Student: The target is sarcosine oxidase subunit gamma from Stella.

Target sequence: MSIRIEARDLRIAEAPACRRLLLRARADDAVFADEVRWVFGIRPPALPCTATENEHARCLWLDPTCWLVESGDREAELAFQRLAPIEVTDARLVLTVEGRRARDLLAVGTGIDLHPAAFPPGRVVRTLFGRLGATLYLADAAPLLVAPLFHLHVDRAAERWLADWLAAAVRGLDL

Starting minibinder: MRSESQIRYLLEMFRNYQQRQLRRFRAAVEELAESGASREALEELYERFERRFLRRFRYLIEMILER

Predicted complex (target, then binder):
Amino acid sequence: MSIRIEARDLRIAEAPACRRLLLRARADDAVFADEVRWVFGIRPPALPCTATENEHARCLWLDPTCWLVESGDREAELAFQRLAPIEVTDARLVLTVEGRRARDLLAVGTGIDLHPAAFPPGRVVRTLFGRLGATLYLADAAPLLVAPLFHLHVDRAAERWLADWLAAAVRGLDL
Amino acid sequence: MRSESQIRYLLEMFRNYQQRQLRRFRAAVEELAESGASREALEELYERFERRFLRRFRYLIEMILER
Repeated sequence: MSIRIEARDLRIAEAPACRRLLLRARADDAVFADEVRWVFGIRPPALPCTATENEHARCLWLDPTCWLVESGDREAELAFQRLAPIEVTDARLVLTVEGRRARDLLAVGTGIDLHPAAFPPGRVVRTLFGRLGATLYLADAAPLLVAPLFHLHVDRAAERWLADWLAAAVRGLDL
Repeated sequence: MRSESQIRYLLEMFRNYQQRQLRRFRAAVEELAESGASREALEELYERFERRFLRRFRYLIEMILER
């Protein structure tokens, strides 16, 4: 089953396929930073609740010792030497929620302040979405884009609940 | 600036990666050859591995130079 909703000023779809890895490390661990650069060519984000990326990969700060890396090269052999990544590609459902009404839709499910001043591009927050544990990321889009692109991460087991919830929320917003 | 020990560590990471990838590449070539795969399939496999090695070498240089 694949979630897809097209509505006025709102598109919801499953994010493009990619490899997703959880890394456990402290931010001040030099081995962690070097291995992320070695494997993916990016520096881990320096600030909590942010992300870094290049054309091949993205690294999200999830908490002081937990990081998510998304890699566009699904067939790349990973070159970790000391870190022991946990493969979560199939365990994680990631939806893109995009459009002028994206913040309005997401605000129905989370208590996090989504106003642009409080939730700027590049922000990553773990939150409850309805009753689900979720991660919300606002993509750092080109400066000329006026419509936000969010990524909503939940456990894949919650797919049916989330699909029903989203459909109801879209109806409630008369989209 | 990177110290000598930091540079040695980076070079060891590259050496270990190179050894693993060459073993995997050789095994993949042997499997395709045994299956009667086309020349194009073998060329595609080689190009993919070459691109990955060049990318890692670029990362290594940037890390040694602190860029």

All structures and binding outcomes here are computed, not measured.

The first trial gives the binder asparagine in place of Arg2, aspartate in place of Glu12, valine in place of Tyr59 and phenylalanine in place of Met63. What do the original residues touch?

Tutor: On the target, Arg2 pairs with Asp34, Glu12 grazes Gln81, Tyr59 lies against Phe40 and Gly41, and Met63 covers Asp34, Arg37 and Trp38. The variant is a far poorer predicted binder. It has no reliable placement, and no single swap can be blamed.

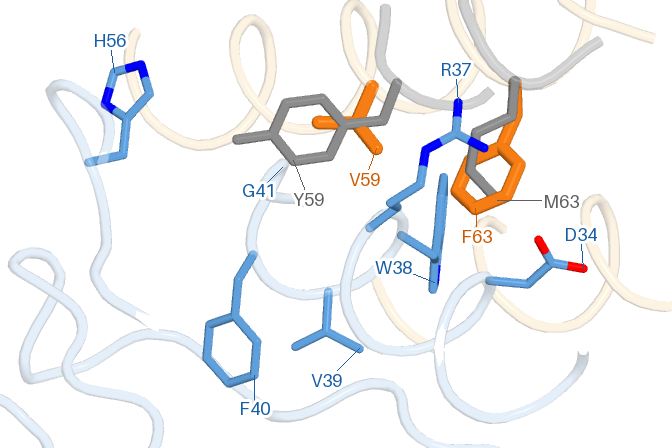
Valine in place of Tyr59 and phenylalanine in place of Met63 near the target's Trp38 and Phe40, with old side chains gray, new ones orange and target residues blue. Throughout, dashed lines are the polar contacts of just the one model drawn; only those that persist from model to model count as bonds in the text.

Student: What about lysine in place of Arg20, on the first helix?

Tutor: Arg20 only brushes the target's Ala79 and Phe80. Lysine makes a better predicted binder, which becomes the parent, the design later swaps build on. Lys20 hydrogen-bonds to the target's Leu78 backbone, and both it and the binder's Tyr17 rest against that leucine. The slimmer positive tip may fit more easily.

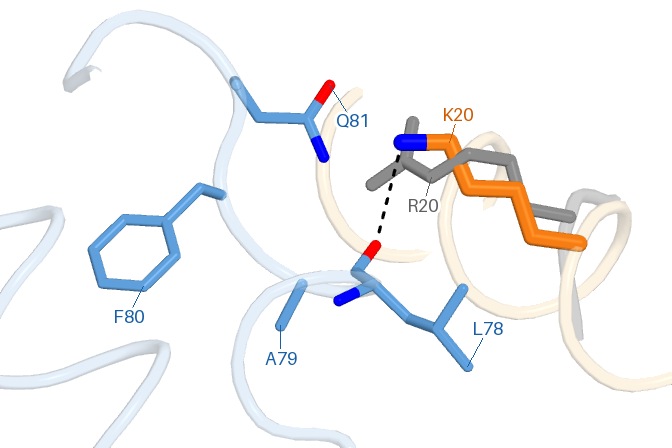
Lysine in place of Arg20, by the target's Leu78 and Ala79.

Student: And asparagine in place of Arg2, valine in place of Met13, isoleucine in place of Phe14 and glutamine in place of Lys20?

Tutor: Arg2 and Lys20 hold the target's Asp34 and Leu78, while Met13 and Phe14 lean on its Trp38. This is a far poorer predicted binder, with no dependable docking. Shorter, branched side chains may cover the tryptophan badly, though the other swaps could matter too.

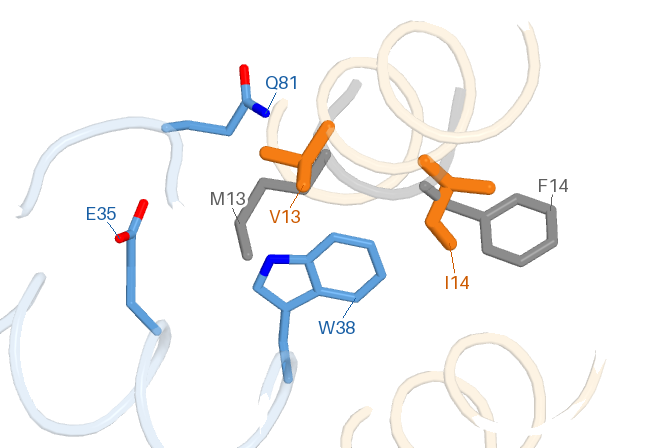
Valine in place of Met13 and isoleucine in place of Phe14, near the target's Trp38.

Student: Next comes lysine in place of Arg2, histidine in place of Met13, aspartate in place of Tyr59 and glutamine in place of Arg67.

Tutor: Arg2, Met13 and Tyr59 meet the target's Asp34, Trp38 and Phe40 respectively, and Arg67's backbone bonds to its Arg43. The result is a much poorer predicted binder whose position is uncertain. Polar groups at 13 and 59 may suit those nonpolar contacts poorly.

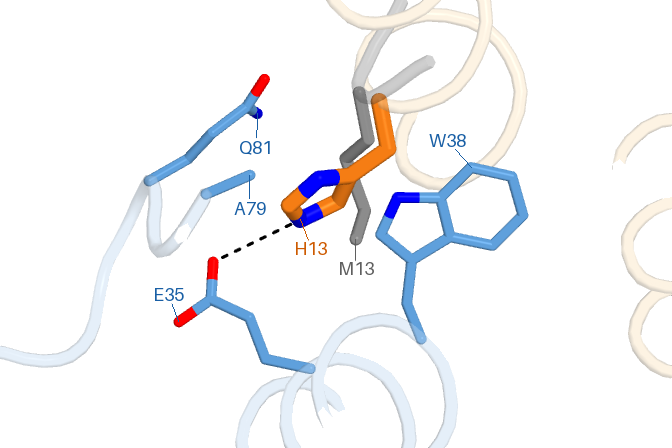
Histidine in place of Met13, near the target's Trp38 and Gln81.

Student: Suppose we take just arginine in place of Tyr59.

Tutor: Besides lying against the target, Tyr59 hydrogen-bonds to its Phe40 backbone. Arginine gives a comparable predicted binder, so the parent stays. Arg59 bonds to the target's Trp38 backbone and contacts Trp38 and Gly41, while first-helix contacts rearrange. A long side chain with a hydrogen-bond donor can apparently stand in for the ring.

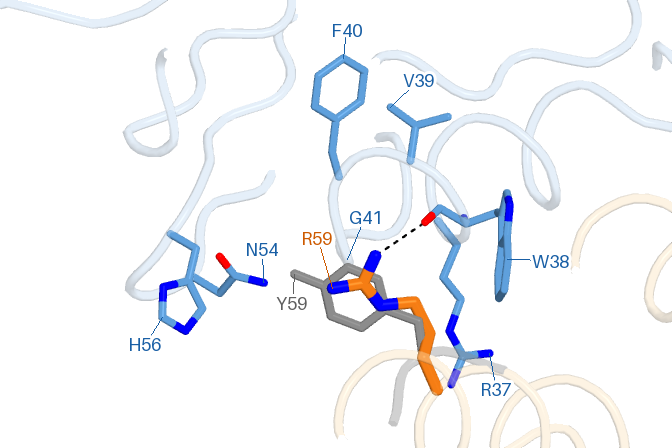
Arginine in place of Tyr59, by the target's Trp38, Phe40 and Gly41.

Student: How about proline in place of Glu66?

Tutor: Glu66, in the binder's tail, skims the target's Arg37 and Arg43. With proline, the design is a poorer predicted binder. Pro66 makes no lasting contact, and Arg67 loses its backbone bond to the target's Arg43, perhaps because proline constrains the tail.

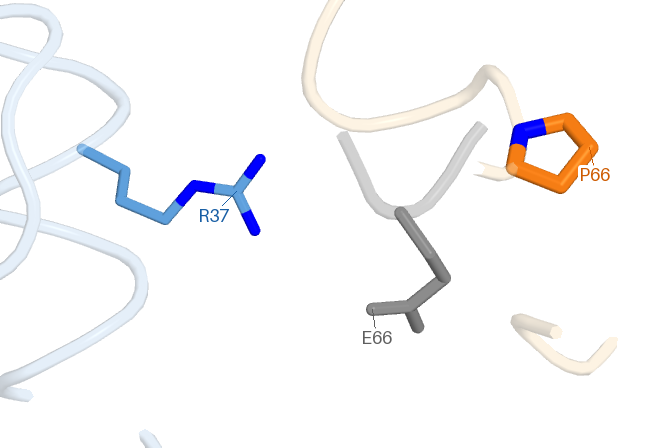
Proline in place of Glu66, near the target's Arg37.

Student: Now histidine in place of Tyr9, isoleucine in place of Tyr59, tyrosine in place of Met63 and tryptophan in place of Glu66?

Tutor: Tyr9 lightly touches the target around Glu35 and Arg82, and Glu66 is similarly peripheral. Tyr59 and Met63 sit against its stretch from Asp34 to Gly41. This set yields a far poorer predicted binder, without a trustworthy pose. Losing Tyr59's hydrogen bond or crowding position 63 could contribute.

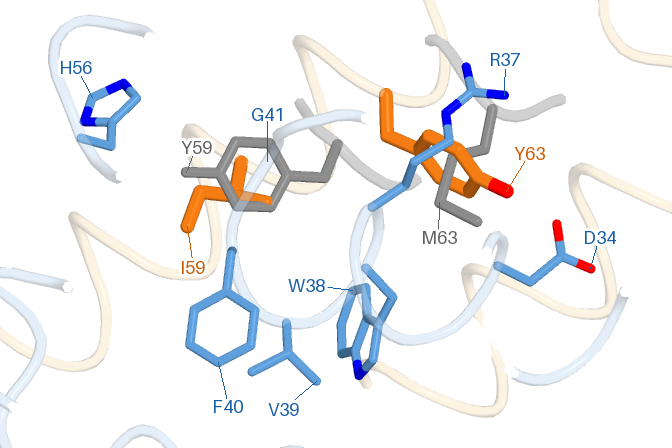
Isoleucine in place of Tyr59 and tyrosine in place of Met63, near the target's Trp38 and Phe40.

Student: What does glutamine in place of Arg67 do alone?

Tutor: Arg67 bonds to the target's Arg43 through its own backbone. The variant is about as good a predicted binder as the parent, which is kept. Gln67's backbone reaches both Arg37 and Arg43, suggesting the arginine side chain is dispensable.

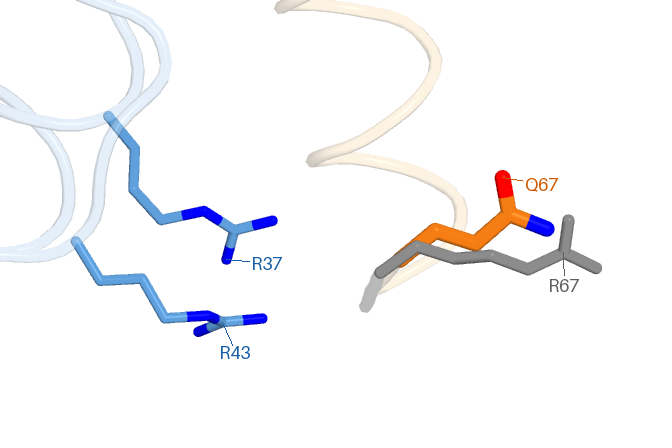
Glutamine in place of Arg67, by the target's Arg37 and Arg43.

Student: Consider glutamate in place of Arg2, asparagine in place of Tyr9, isoleucine in place of Lys20 and arginine in place of Met63.

Tutor: Arg2 forms the salt bridge to the target's Asp34, Tyr9 grazes its Glu35, Lys20 bonds to its Leu78 and Met63 lies beside its Arg37. We get a far poorer predicted binder with no convincing placement. Like charges may repel, Glu2 facing Asp34 and Arg63 facing Arg37.

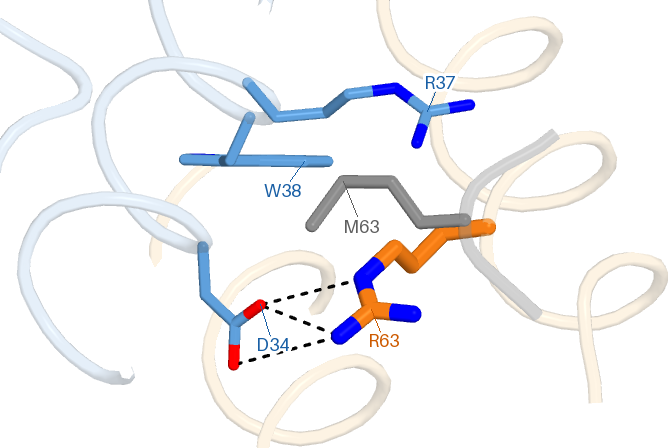
Arginine in place of Met63, near the target's Asp34, Arg37 and Trp38.

Student: And aspartate in place of Asn16, aspartate in place of Arg24, lysine in place of Arg58 and glutamine in place of Glu66?

Tutor: Asn16 hydrogen-bonds to the target's Gln81 and Arg24 pairs with its Glu75. Arg58 and Glu66 merely brush its His56 and Arg37. This is a much poorer predicted binder. Both the hydrogen bond and the salt bridge vanish, and the binder's Arg56 releases the target's Val39. Adding negative charge near an acidic loop is a plausible cause.

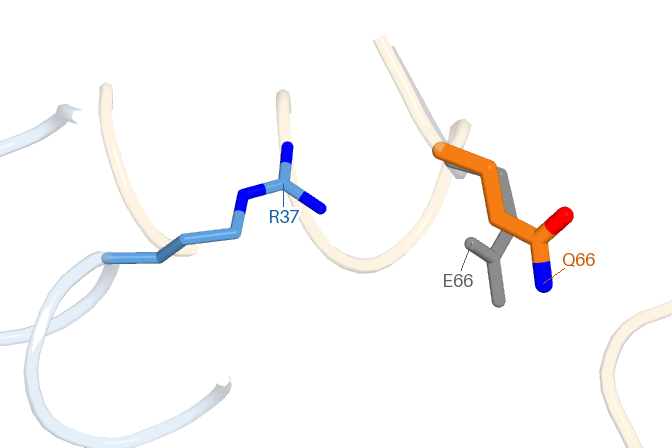
Glutamine in place of Glu66, near the target's Arg37.

Student: What of isoleucine in place of each of Met13, Lys20 and Gln21, with glutamine in place of Arg67?

Tutor: On the target, Met13 contacts Trp38 and Gln81, Lys20 bonds to Leu78, Gln21 skims Glu75 and Leu78, and Arg67 bonds to Arg43. The combination is a poorer predicted binder. Ile13 keeps its contacts, but the hydrogen bonds at 20 and 67 disappear. Since Gln67 is tolerated alone, the isoleucines are likelier suspects.

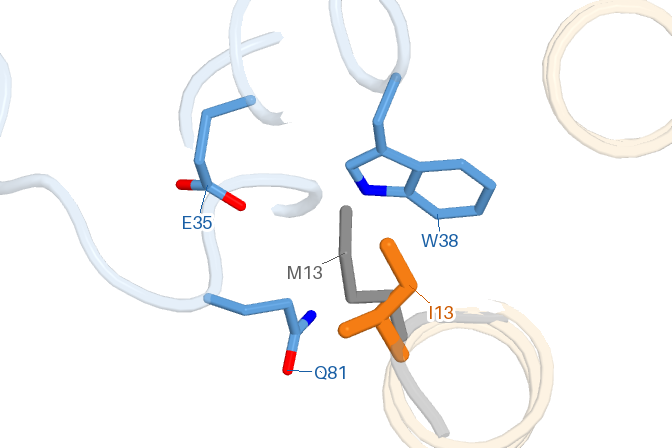
Isoleucine in place of Met13, by the target's Trp38 and Gln81.

Student: Then asparagine in place of Arg2, arginine in place of Lys20, phenylalanine in place of Tyr59 and aspartate in place of Glu62?

Tutor: Arg2, Lys20 and Tyr59 make polar links to the target's Asp34, Leu78 and Phe40, and Glu62 grazes its Arg37. A far poorer predicted binder results. The binder shifts, with Arg20 pairing with the target's Glu77 and Phe59 moving onto its Arg37 and Trp38. Asn2 and Asp62 hold nothing steadily. Losing the earlier links may permit the slide.

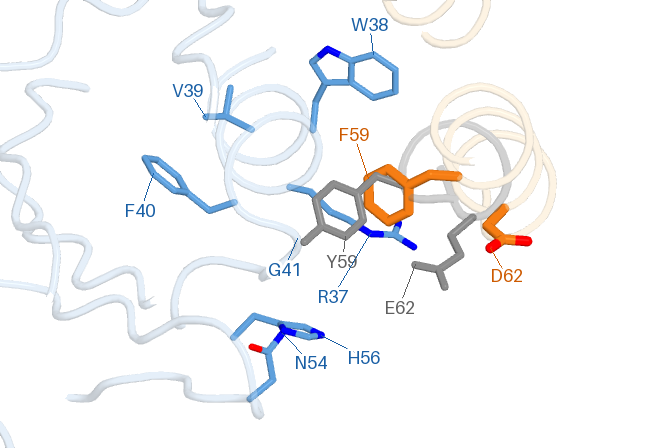
Phenylalanine in place of Tyr59 and aspartate in place of Glu62, near the target's Arg37 and Trp38.

Student: How about leucine in place of Met13, glutamate in place of Arg24, alanine in place of Arg56 and aspartate in place of Glu66?

Tutor: Met13 meets the target's Trp38, Arg24 pairs with its Glu75, and Glu66 skims its Arg37. Arg56, on the second helix, lies against the target's Trp38, Val39 and Ala79, bonds to the Val39 backbone and pairs with Asp73. The design is a far poorer predicted binder and cannot be placed reliably, possibly because both salt bridges are removed.

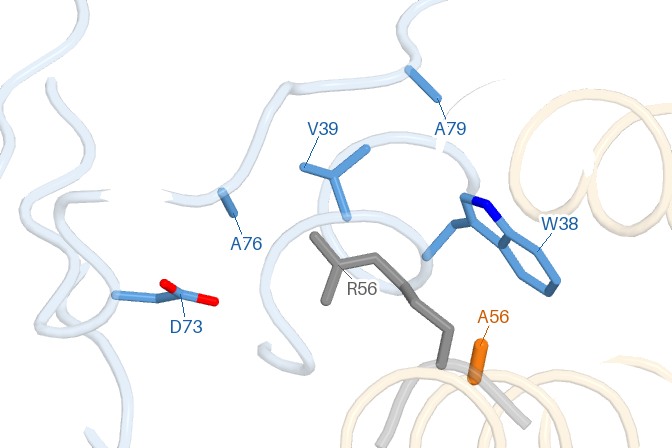
Alanine in place of Arg56, near the target's Trp38, Val39 and Asp73.

Student: And only valine in place of Arg56?

Tutor: Arg56 links the target's Trp38 region to its Asp73. This swap alone makes a far poorer predicted binder, with no credible docking. Valine presumably lacks the reach, charge and hydrogen-bond donors needed here, as would alanine.

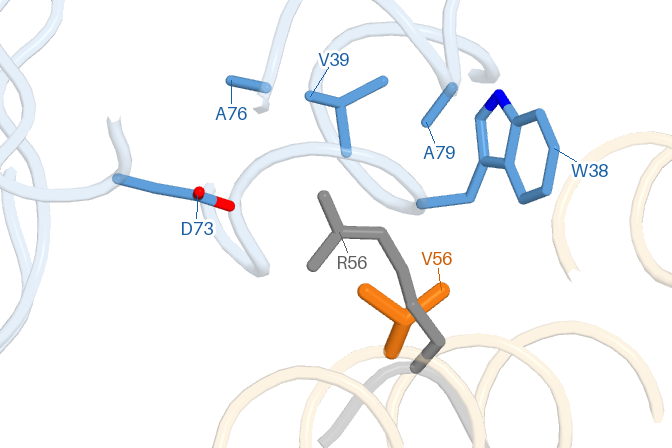
Valine in place of Arg56, near the target's Trp38, Val39 and Asp73.

Student: What about glutamate in place of Arg67?

Tutor: The parent's contact here is the backbone bond to the target's Arg43. Glutamate leaves a poorer predicted binder. That bond goes, and the binder's Arg56 no longer rests against the target's Val39. The contacts don't explain why a negative charge fares badly beside the target's arginines.

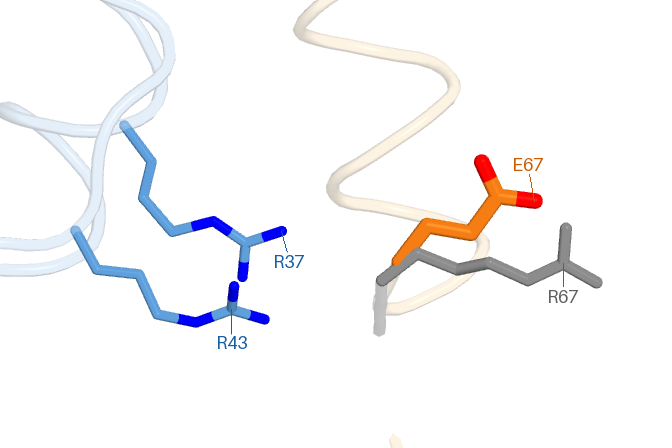
Glutamate in place of Arg67, near the target's Arg37 and Arg43.

Student: Take phenylalanine in place of Leu10, leucine in place of Met13, tyrosine in place of Phe49 and leucine in place of Met63.

Tutor: In the parent, Leu10 and Phe49 have no persistent target contact, while both methionines lie against the target's Trp38. This is a far better predicted binder, and it becomes the parent. Phe10 reaches the target's Asp34, both leucines keep the methionines' contacts, and Tyr49 stays clear. The binder's Tyr17 and Lys20 now meet the target's Glu77. A larger ring and less flexible leucines may fit more snugly, but no swap is isolated.

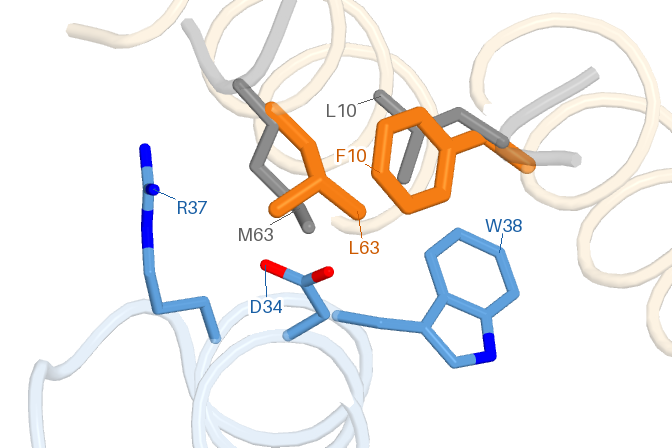
Leucine in place of Met63 and phenylalanine in place of Leu10, by the target's Asp34, Arg37 and Trp38.

Student: Which design comes out best overall?

Tutor: That one, a far better predicted binder than the start, carrying Phe10, Leu13, Lys20, Tyr49 and Leu63.

Final sequence: MRSESQIRYFLELFRNYQQKQLRRFRAAVEELAESGASREALEELYERYERRFLRRFRYLIELILER

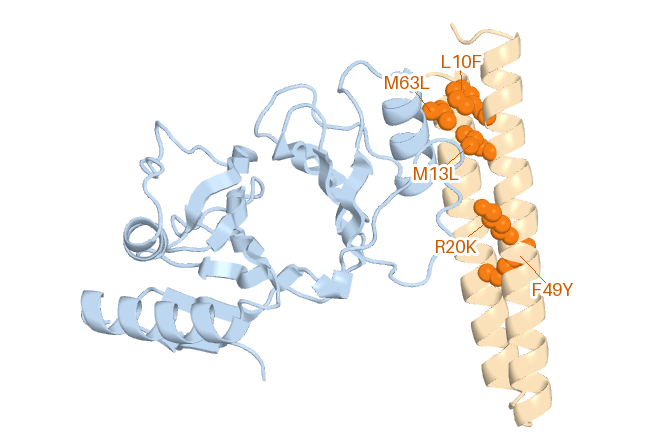
The final complex, with the target pale blue, the binder pale orange and side chains that differ from the start as orange spheres.

Student: So what does this target want?

Tutor: The predictions favor nonpolar cover around its Trp38 and Asp34, supplied by the binder's Phe10, Leu13, Phe14, Tyr17 and Leu63. They favor positive side chains facing its Asp73 to Glu77 loop, at binder positions 20, 24, 52 and 55, with lysine preferred at 20. The binder's Arg2 and Asn16 add polar links to the target's Asp34 and Gln81.

Single swaps support keeping Arg56, which bonds to the target's backbone, and a long hydrogen-bonding residue at 59, either tyrosine or arginine. They argue against valine at 56, proline at 66 and glutamate at 67. Acidic residues at 2 or 24 and polar ones at 13 also look unfavorable, though that evidence comes only from combined swaps.